Side-chain changes in a minibinder against cyclic pyranopterin monophosphate synthase

The target, cyclic pyranopterin monophosphate synthase: MSDSSSSPKLTHLNAAGQPAMVDVGQKAATRRVARARSRVVLGADILALVQQGDLPTRKGPVFQTAILAGIMGAKKTADLIPLCHPLGLDNCQVTVTVTPPDAVVIECTATVTGKTGVEMEALTGASVAALTIYDMCKALSHDIVIEQTRLLSKTGGKSDFLHVDKAE

The starting binder, 74 residues long: LRRLRGRERVVRRMRNRGGREGRVEVVAVKRPDGRVDLTQEYQGPEPYVLPAVLDEDEAINFLEQYIEAARRSR

The predicted pose of the binder on its target:
């Protein structure tokens, strides 16, 4: 008669039927994706200047420039964040979406195949894009606010994360 | 764009506050190793040249956002 109890904690068995533990430091290389968001409050007067899908200024197109700066920034995360190791990103995508009446939302998605996550690269990309928007618009307002910089999701590591906005 | 064909060039004109016209040029050139040299040049009151090295998918996504945004402004 079997006396098996509930919830045995076996992970792997070798050919001899004995537990085999995988060292935590021996992670498999996987495809890892992280998404981050930042919000820039420009004010309605600045947002009203948007034309042809971008914001023209004396310094040029704001959103197009911020997208490129964000991609470049994410690739330089290890130069800026002292405890981050250099990573060769497979891809980085940055978007800027106008959110009436007064703001834009930046989203940065970073992808790598490797043993470490890319949440810091996604956060850095969103932050550099936000700072670029601030810089290019600062002659128009001293009331610009960068807010709600956060991780939205990560996948492909040991555990996944998904942020859910609170309902009103 | 499904893929880059070696060299892509997109030019857009913009009118800023006060009616002054600026010109934005993006040039993307594919390297033999498949990476892309992308340069955004702005010719206006405060000009600049912004070089970047992107992978091909990054460059395509960047160019497509730029082209799509211009079409939506009509």
């Amino acid at each position: 008669m079997s006396d098996s109890s509930s919830s045995p904690k076996l992970t792997h068995l070798n050919a001899a039927g004995q537990p085999a533990m995988v060292d935590v430091g021996q992670k498999a290389a996987t495809r890892r994706v992280a998404r981050a968001r930042s919000r820039v409050v420009l004010g309605a007067d600045i947002l009203a200047l948007v034309q042809q899908g971008d914001l023209p200024t004396r310094k040029g197109p704001v959103f197009q420039t911020a997208i490129l700066a964000g991609i470049m920034g994410a690739k330089k995360t290890a130069d800026l964040i002292p405890l981050c190791h250099p990573l060769g990103l497979d891809n980085c995508q940055v978007t800027v979406t106008v959110t009436p009446p007064d703001a834009v939302v930046i989203e940065c998605t970073a992808t790598v195949t490797g043993k470490t996550g890319v949440e810091m690269e996604a956060l850095t990309g969103a932050s550099v894009a936000a700072l670029t928007i601030y810089d290019m618009c600062k002659a128009l307002s001293h009331d610009i606010v960068i807010e709600q910089t956060r991780l939205l999701s990560k996948t492909g590591g040991k555990s996944d994360f998904l942020h859910v906005d609170k309902a009103e | 764009l499904r893929r880059l064909r070696g060299r892509e060039r997109v030019v857009r004109r913009m009118r800023n506050r006060g009616g002054r016209e600026g010109r934005v040029e993006v040039v993307a050139v594919k390297r033999p190793d498949g990476r892309v040299d992308l340069t955004q040049e702005y010719q206006g009151p405060e000009p600049y040249v912004l070089p970047a090295v992107l992978d091909e998918d990054e460059a395509i996504n960047f160019l497509e956002q730029y082209i799509e945004a211009a079409r939506r402004s009509r």

The site centres on a target helix bearing polar Gln64 and Thr65, hydrophobic Ile67, Leu68, Ile71 and Met72, and positively charged Lys75. It also takes in a loop containing Pro56 to Pro61, with Arg58 and Lys59, and a strand running from Asp90 to Thr95. The binder meets this surface with four strands, a helix and their loops.

All structures and binding effects here come from computation, not from measurement. Each candidate is made from the parent, meaning the best design so far, and compared with it. Changes always refer to the binder.

Is the A69Q candidate predicted to bind the target more tightly than the parent does?

Result: No, about as tightly. Ala69 in the binder's helix has no steady partner, whereas the longer glutamine reaches target Gly53. The added contact brings no clear advantage, and alanine stays.

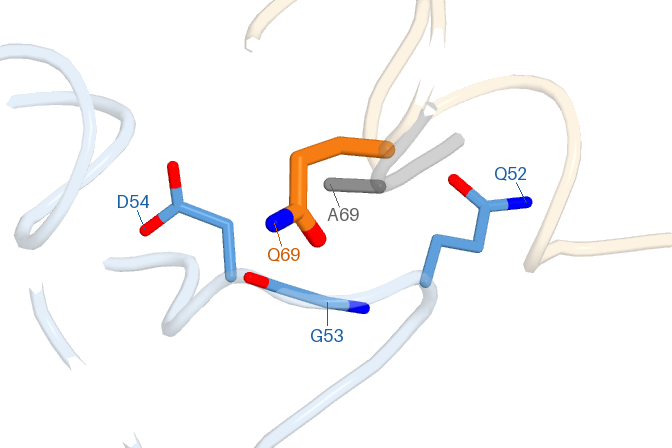
A69Q near target Gln52, Gly53 and Asp54, with the old side chain gray, the new one orange and target residues blue. Dashes in these pictures mark polar contacts in a single prediction; the text goes by what most predictions agree on, which may be fewer bonds.

In the computational model, do R17P and D55T together tighten or loosen the complex?

Result: They tighten it, and this candidate becomes the parent. Both positions lie in binder loops, where Arg17 only grazes target Leu140 and Asp55 grazes target Asp90. Now the proline rests against target Thr57, and the threonine hydrogen-bonds to the backbone of Asp90. Proline may stiffen its loop, and threonine may ease repulsion between two acids, but neither change can be credited alone.

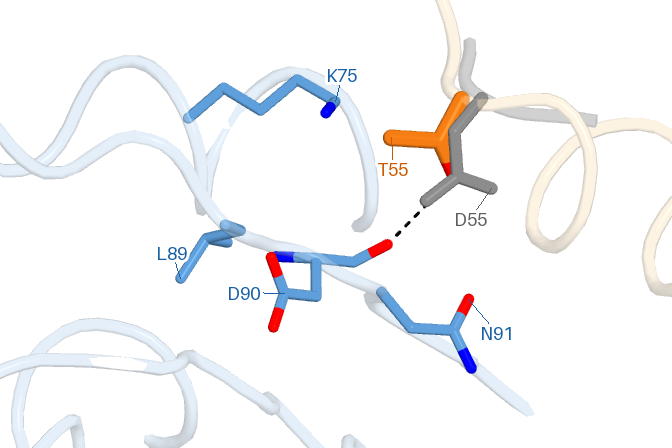
D55T with target Lys75, Leu89, Asp90 and Asn91.

If E46D and E58H went into the binder, would the modelled complex be more or less stable?

Result: Far less stable, so neither is kept. At binder loop position 46, aspartate preserves glutamate's contacts, including the salt bridge to target Arg58. At binder helix position 58, histidine keeps the hydrogen bond to the backbone of target Cys92 but loses the salt bridge to target Lys75. That loss is a plausible cause, though the pair does not isolate it, and binder Leu54 and Thr55 also lose contacts.

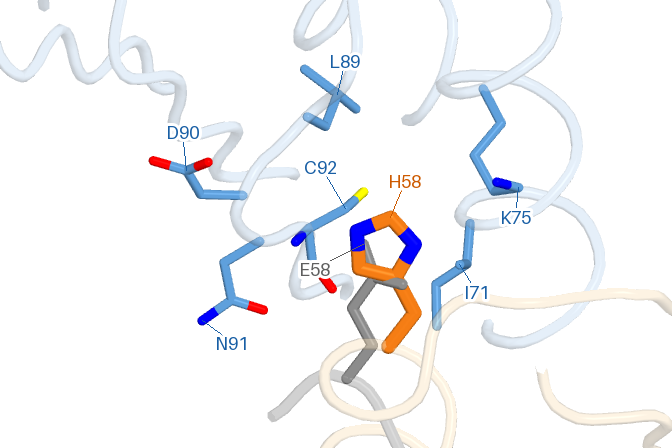
E58H with target Ile71, Lys75, Asn91 and Cys92.

Do N16D and V53E compromise predicted binding relative to the parent?

Result: Yes, severely, and both are dropped. Asn16 and Val53 sit on binder strands, the first just brushing target Thr57 and the second target Met72 and Lys75. With two added acids, the candidate cannot be placed reliably on the target, so there are no new contacts to explain the loss.

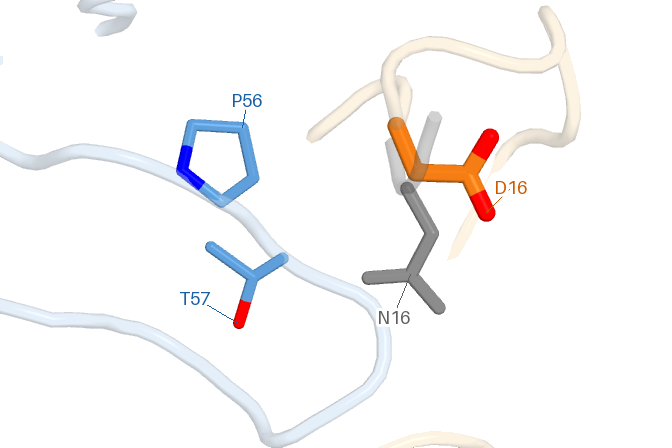
N16D beside target Pro56 and Thr57.

Is Y42G expected to compromise recognition of the target?

Result: Yes, recognition is compromised, and tyrosine stays. From the binder's third strand, Tyr42 hydrogen-bonds to the backbone of target Thr57 and lies along the target loop from Arg58 to Pro61. Glycine keeps none of this, and binder Tyr48 also loses its hydrogen bond to target Thr65. The ring probably gives the loop a broad surface to rest on.

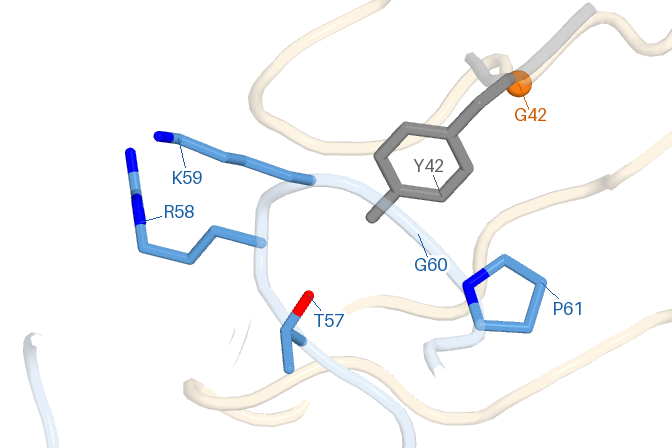
Y42G beside the target stretch from Thr57 to Pro61.

Would the binder be predicted to bind better or worse after Q65L?

Result: Neither, it should be similar. Gln65 in the binder's helix hydrogen-bonds to the backbone of target Val94, while leucine finds no lasting contact. The bond seems dispensable, perhaps because water can satisfy the same groups. The parent stands.

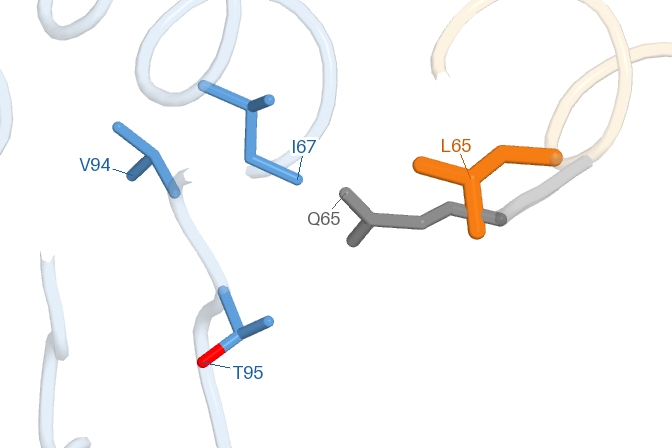
Q65L with target Ile67, Val94 and Thr95.

Does the F62M candidate bind more tightly than the parent in the model?

Result: No, about as tightly, and it is not adopted. Phe62 in the binder's helix presses against target Gln64, Ile67 and Leu68. Methionine keeps the latter two and trades Gln64 for Ile71, suggesting that a flexible hydrophobic chain can cover this patch about as well as a ring.

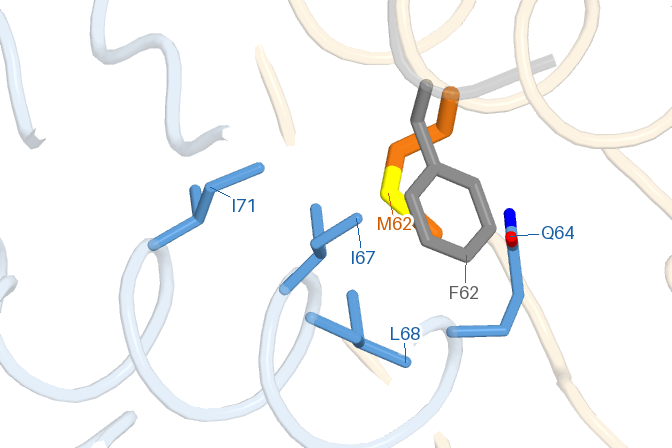
F62M with target Gln64, Ile67, Leu68 and Ile71.

Does D57G tighten or loosen the computed complex?

Result: Neither; it is essentially unchanged. At this position in the binder's helix, aspartate and glycine alike only skim target Asn91, so there appears to be little to lose. The parent keeps aspartate.

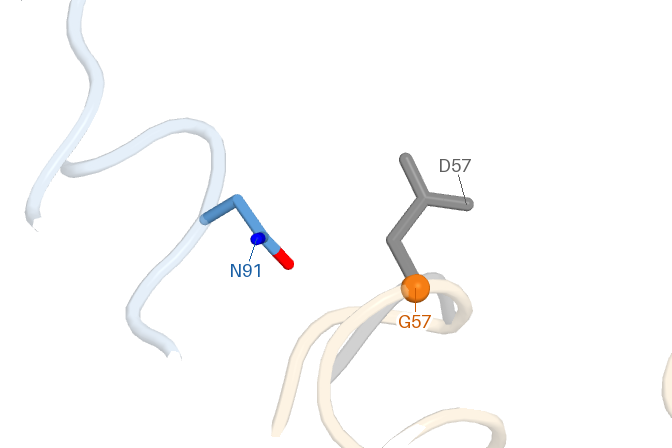
D57G beside target Asn91.

With R12N in the binder, would the predicted complex be more or less stable?

Result: About equally stable. Arg12, on the binder's first strand, makes a salt bridge with target Asp54 and a hydrogen bond to target Gln64, and the shorter asparagine makes neither. Both links also vanish with F62M and D57G, so they probably contribute little. Arginine stays.

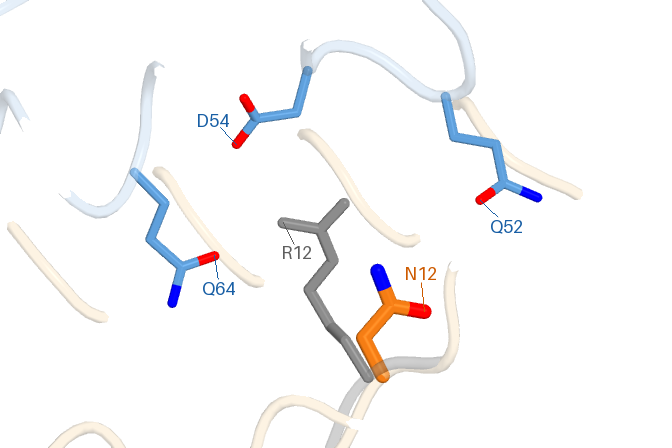
R12N with target Gln52, Asp54 and Gln64.

Does E46L compromise modelled binding relative to the parent?

Result: No, it roughly matches the parent, which is retained. Leucine gives up this binder loop's salt bridge to target Arg58, yet keeps the backbone-to-backbone hydrogen bond with it and still lies against target Arg58 and Lys59. Charge therefore seems optional at this position.

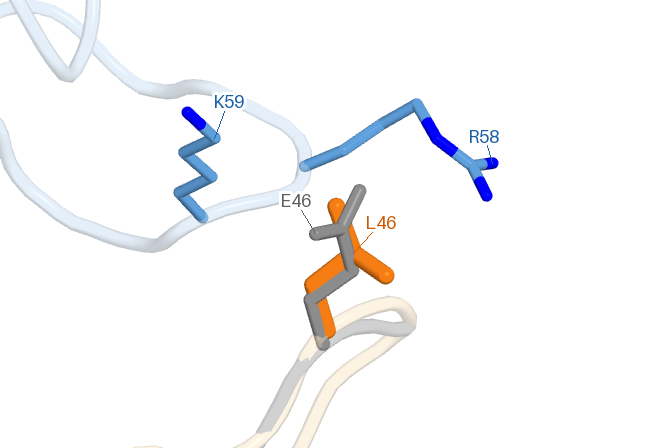
E46L with target Arg58 and Lys59.

Are R12L and V53F predicted to compromise recognition of the target?

Result: Yes, greatly, and neither is carried forward. Leucine loses the links that binder Arg12 makes to target Asp54 and Gln64, while phenylalanine on the fourth strand gains contact with target Met72. Binder Met14 meanwhile comes away from target Pro56, Gly60 and Pro61. Since R12N sheds the same arginine links harmlessly, the bulky ring may be shifting the binder, though an effect of leucine cannot be excluded.

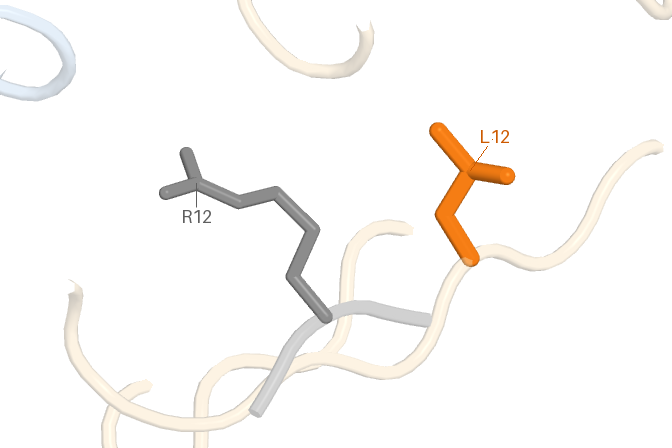
R12L, with the old binder laid onto the new pose and no target residue near enough to draw.

Should the binder be expected to bind better or worse after P45W?

Result: Neither, it should be similar, and proline stays. Pro45 in a binder loop touches target Arg58. Tryptophan also reaches target Gly60 and Pro61 and hydrogen-bonds to the backbone of target Thr57. Losses elsewhere, such as binder Met14 leaving target Pro56, may offset these gains.

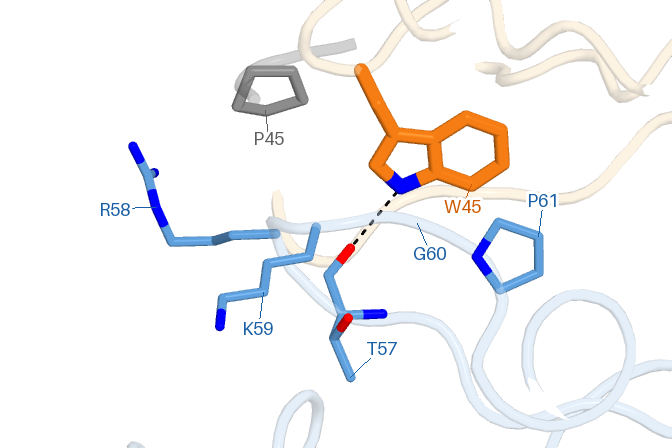
P45W beside the target stretch from Thr57 to Pro61.

Is the candidate with E58I and F62S predicted to bind more tightly than the parent?

Result: No, far less tightly, and it is set aside. Both changes are in the binder's helix. Isoleucine touches only target Asn91, losing glutamate's links to target Lys75, Cys92 and Ile71. Small, polar serine gives up phenylalanine's hold on target Gln64, Ile67 and Leu68. The missing charge, the missing hydrophobic cover or both could be responsible.

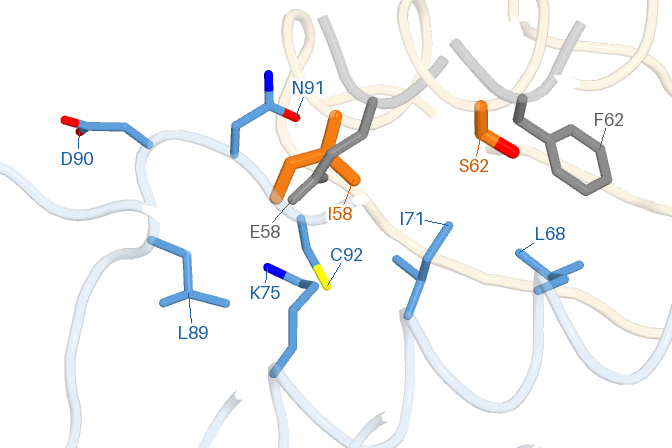
E58I and F62S with target Leu68, Ile71, Lys75, Asn91 and Cys92.

In the model, does P17L tighten or loosen the complex?

Result: Neither; it holds about as well. Binder Pro17 rests on target Thr57, and leucine extends from the same loop to target Leu49, Pro56 and Leu140 too. The contacts do not explain why this wider reach gains nothing. Proline is retained.

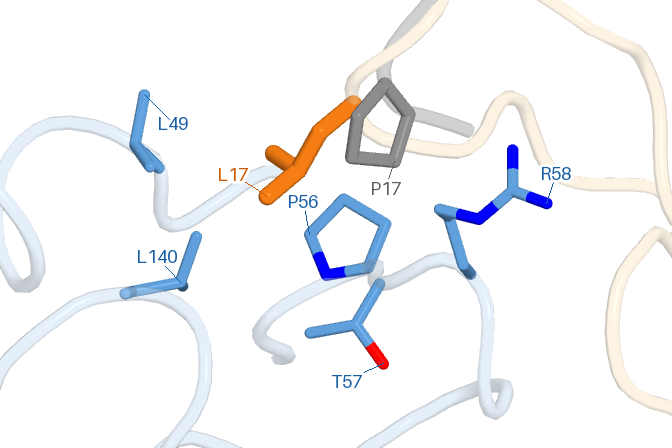
P17L with target Leu49, Pro56, Thr57 and Leu140.

If E58K went into the binder, would the computed complex be more or less stable?

Result: Much less stable, so glutamate stays. Binder Glu58 pairs with target Lys75, hydrogen-bonds to the backbone of target Cys92 and nestles against target Ile71 and Asn91. With lysine, no dependable binding arrangement emerges. Repulsion from Lys75 is a likely factor, and a need for negative charge would also fit the candidates carrying histidine or isoleucine here.

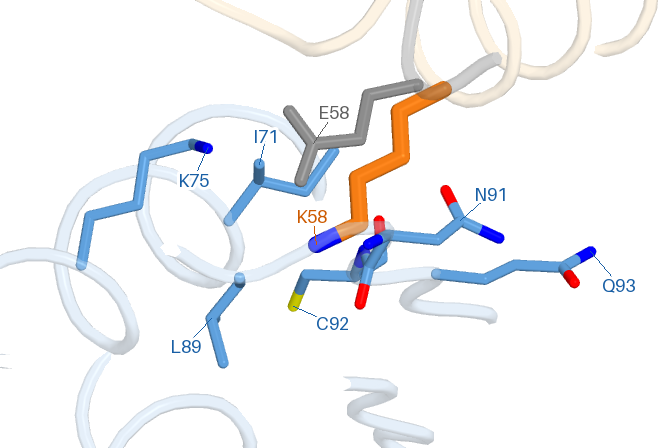
E58K laid onto the parent's pose, with target Ile71, Lys75, Asn91 and Cys92.

Does R20E compromise predicted binding relative to the parent?

Result: No, it is an improvement, and this candidate becomes the parent. Arg20, on the binder's second strand, has no steady partner, and in the starting design it lies near the like-charged target Arg58. Glutamate forms a salt bridge with that arginine, which probably accounts for the gain.

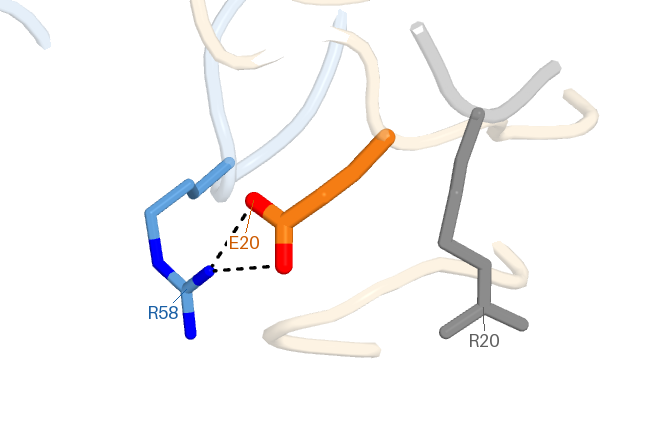
R20E with target Arg58.

Does Y66V compromise recognition of the target in the model?

Result: No, recognition improves, and the change joins the parent. Tyrosine and valine both lean on target Gln64 from the binder's helix. Elsewhere, binder Tyr48 gains a hydrogen bond to the backbone of target Lys59 and binder Arg72 meets target Gln52, while binder Tyr42 loses a bond to the backbone of target Arg58. The smaller side chain may let the surfaces settle together more comfortably.

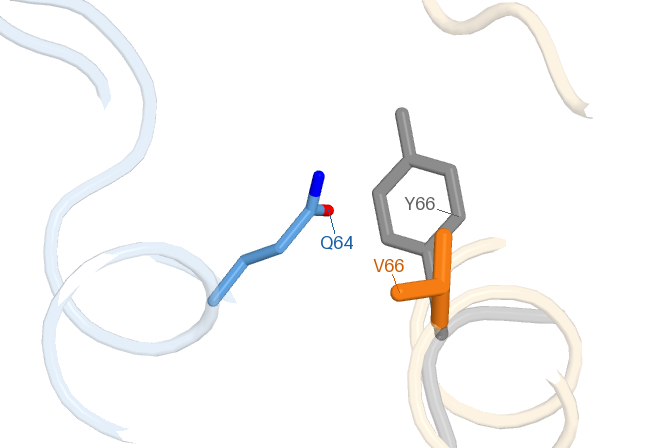
Y66V with target Gln64.

Would predicted binding be better or worse after P51L?

Result: Far worse, apparently, and proline stays. Pro51, on the binder's fourth strand, hardly reaches target Met72, yet the leucine candidate has no trustworthy placement on the target. Direct contacts do not explain this; proline may help set the strand's shape.

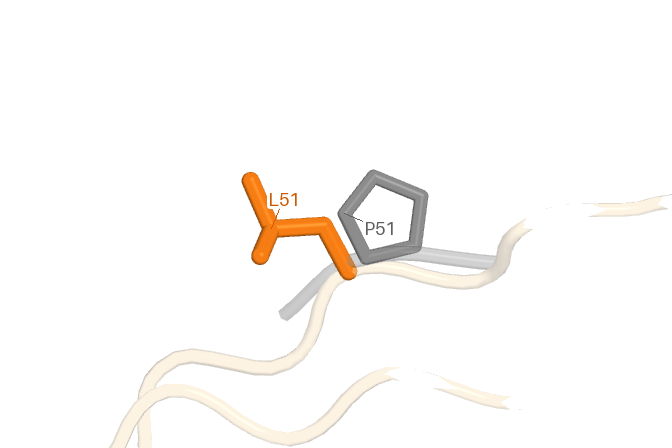
P51L laid onto the parent's pose, with no target residue near enough to draw.

The best design overall carries R17P, R20E, D55T and Y66V, and is predicted to bind far better than the start, with a confidently modelled interface.

Its sequence: LRRLRGRERVVRRMRNPGGEEGRVEVVAVKRPDGRVDLTQEYQGPEPYVLPAVLTEDEAINFLEQVIEAARRSR

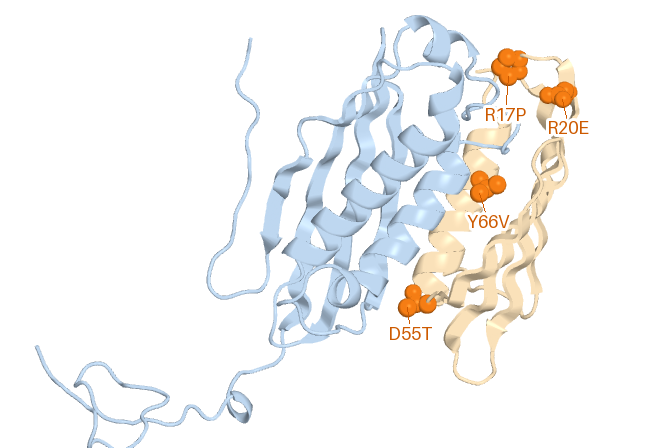
The whole final complex, with the target pale blue, the binder pale orange and side chains that differ from the start as orange spheres.

The predictions favor a binder that answers two of the target's positive charges: glutamate at binder position 58 for target Lys75, and glutamate at 20 for target Arg58. They also favor tyrosine at 42 along the target loop and a sizeable hydrophobic residue at 62, phenylalanine or methionine, over target Ile67 and Leu68. Compact valine is preferred to tyrosine at 66, and proline at 17 with threonine at 55 is favored as a pair.

Binder Met14, Leu38 and Leu50 supply further nonpolar contact, and binder Gln40 and Tyr48 hydrogen-bond to the target helix, though none of these is varied here. Binder positions 12, 45, 46, 57, 65 and 69 each tolerate a substitution, so a contact gained or lost is by itself a poor guide.

The predictions argue against removing the binder's negative charge at 58, stripping away the ring at 42 or putting leucine in place of proline at 51. They also suggest caution with an acid or a bulky ring at 53, an acid at 16 and serine at 62, although that evidence comes only from paired changes.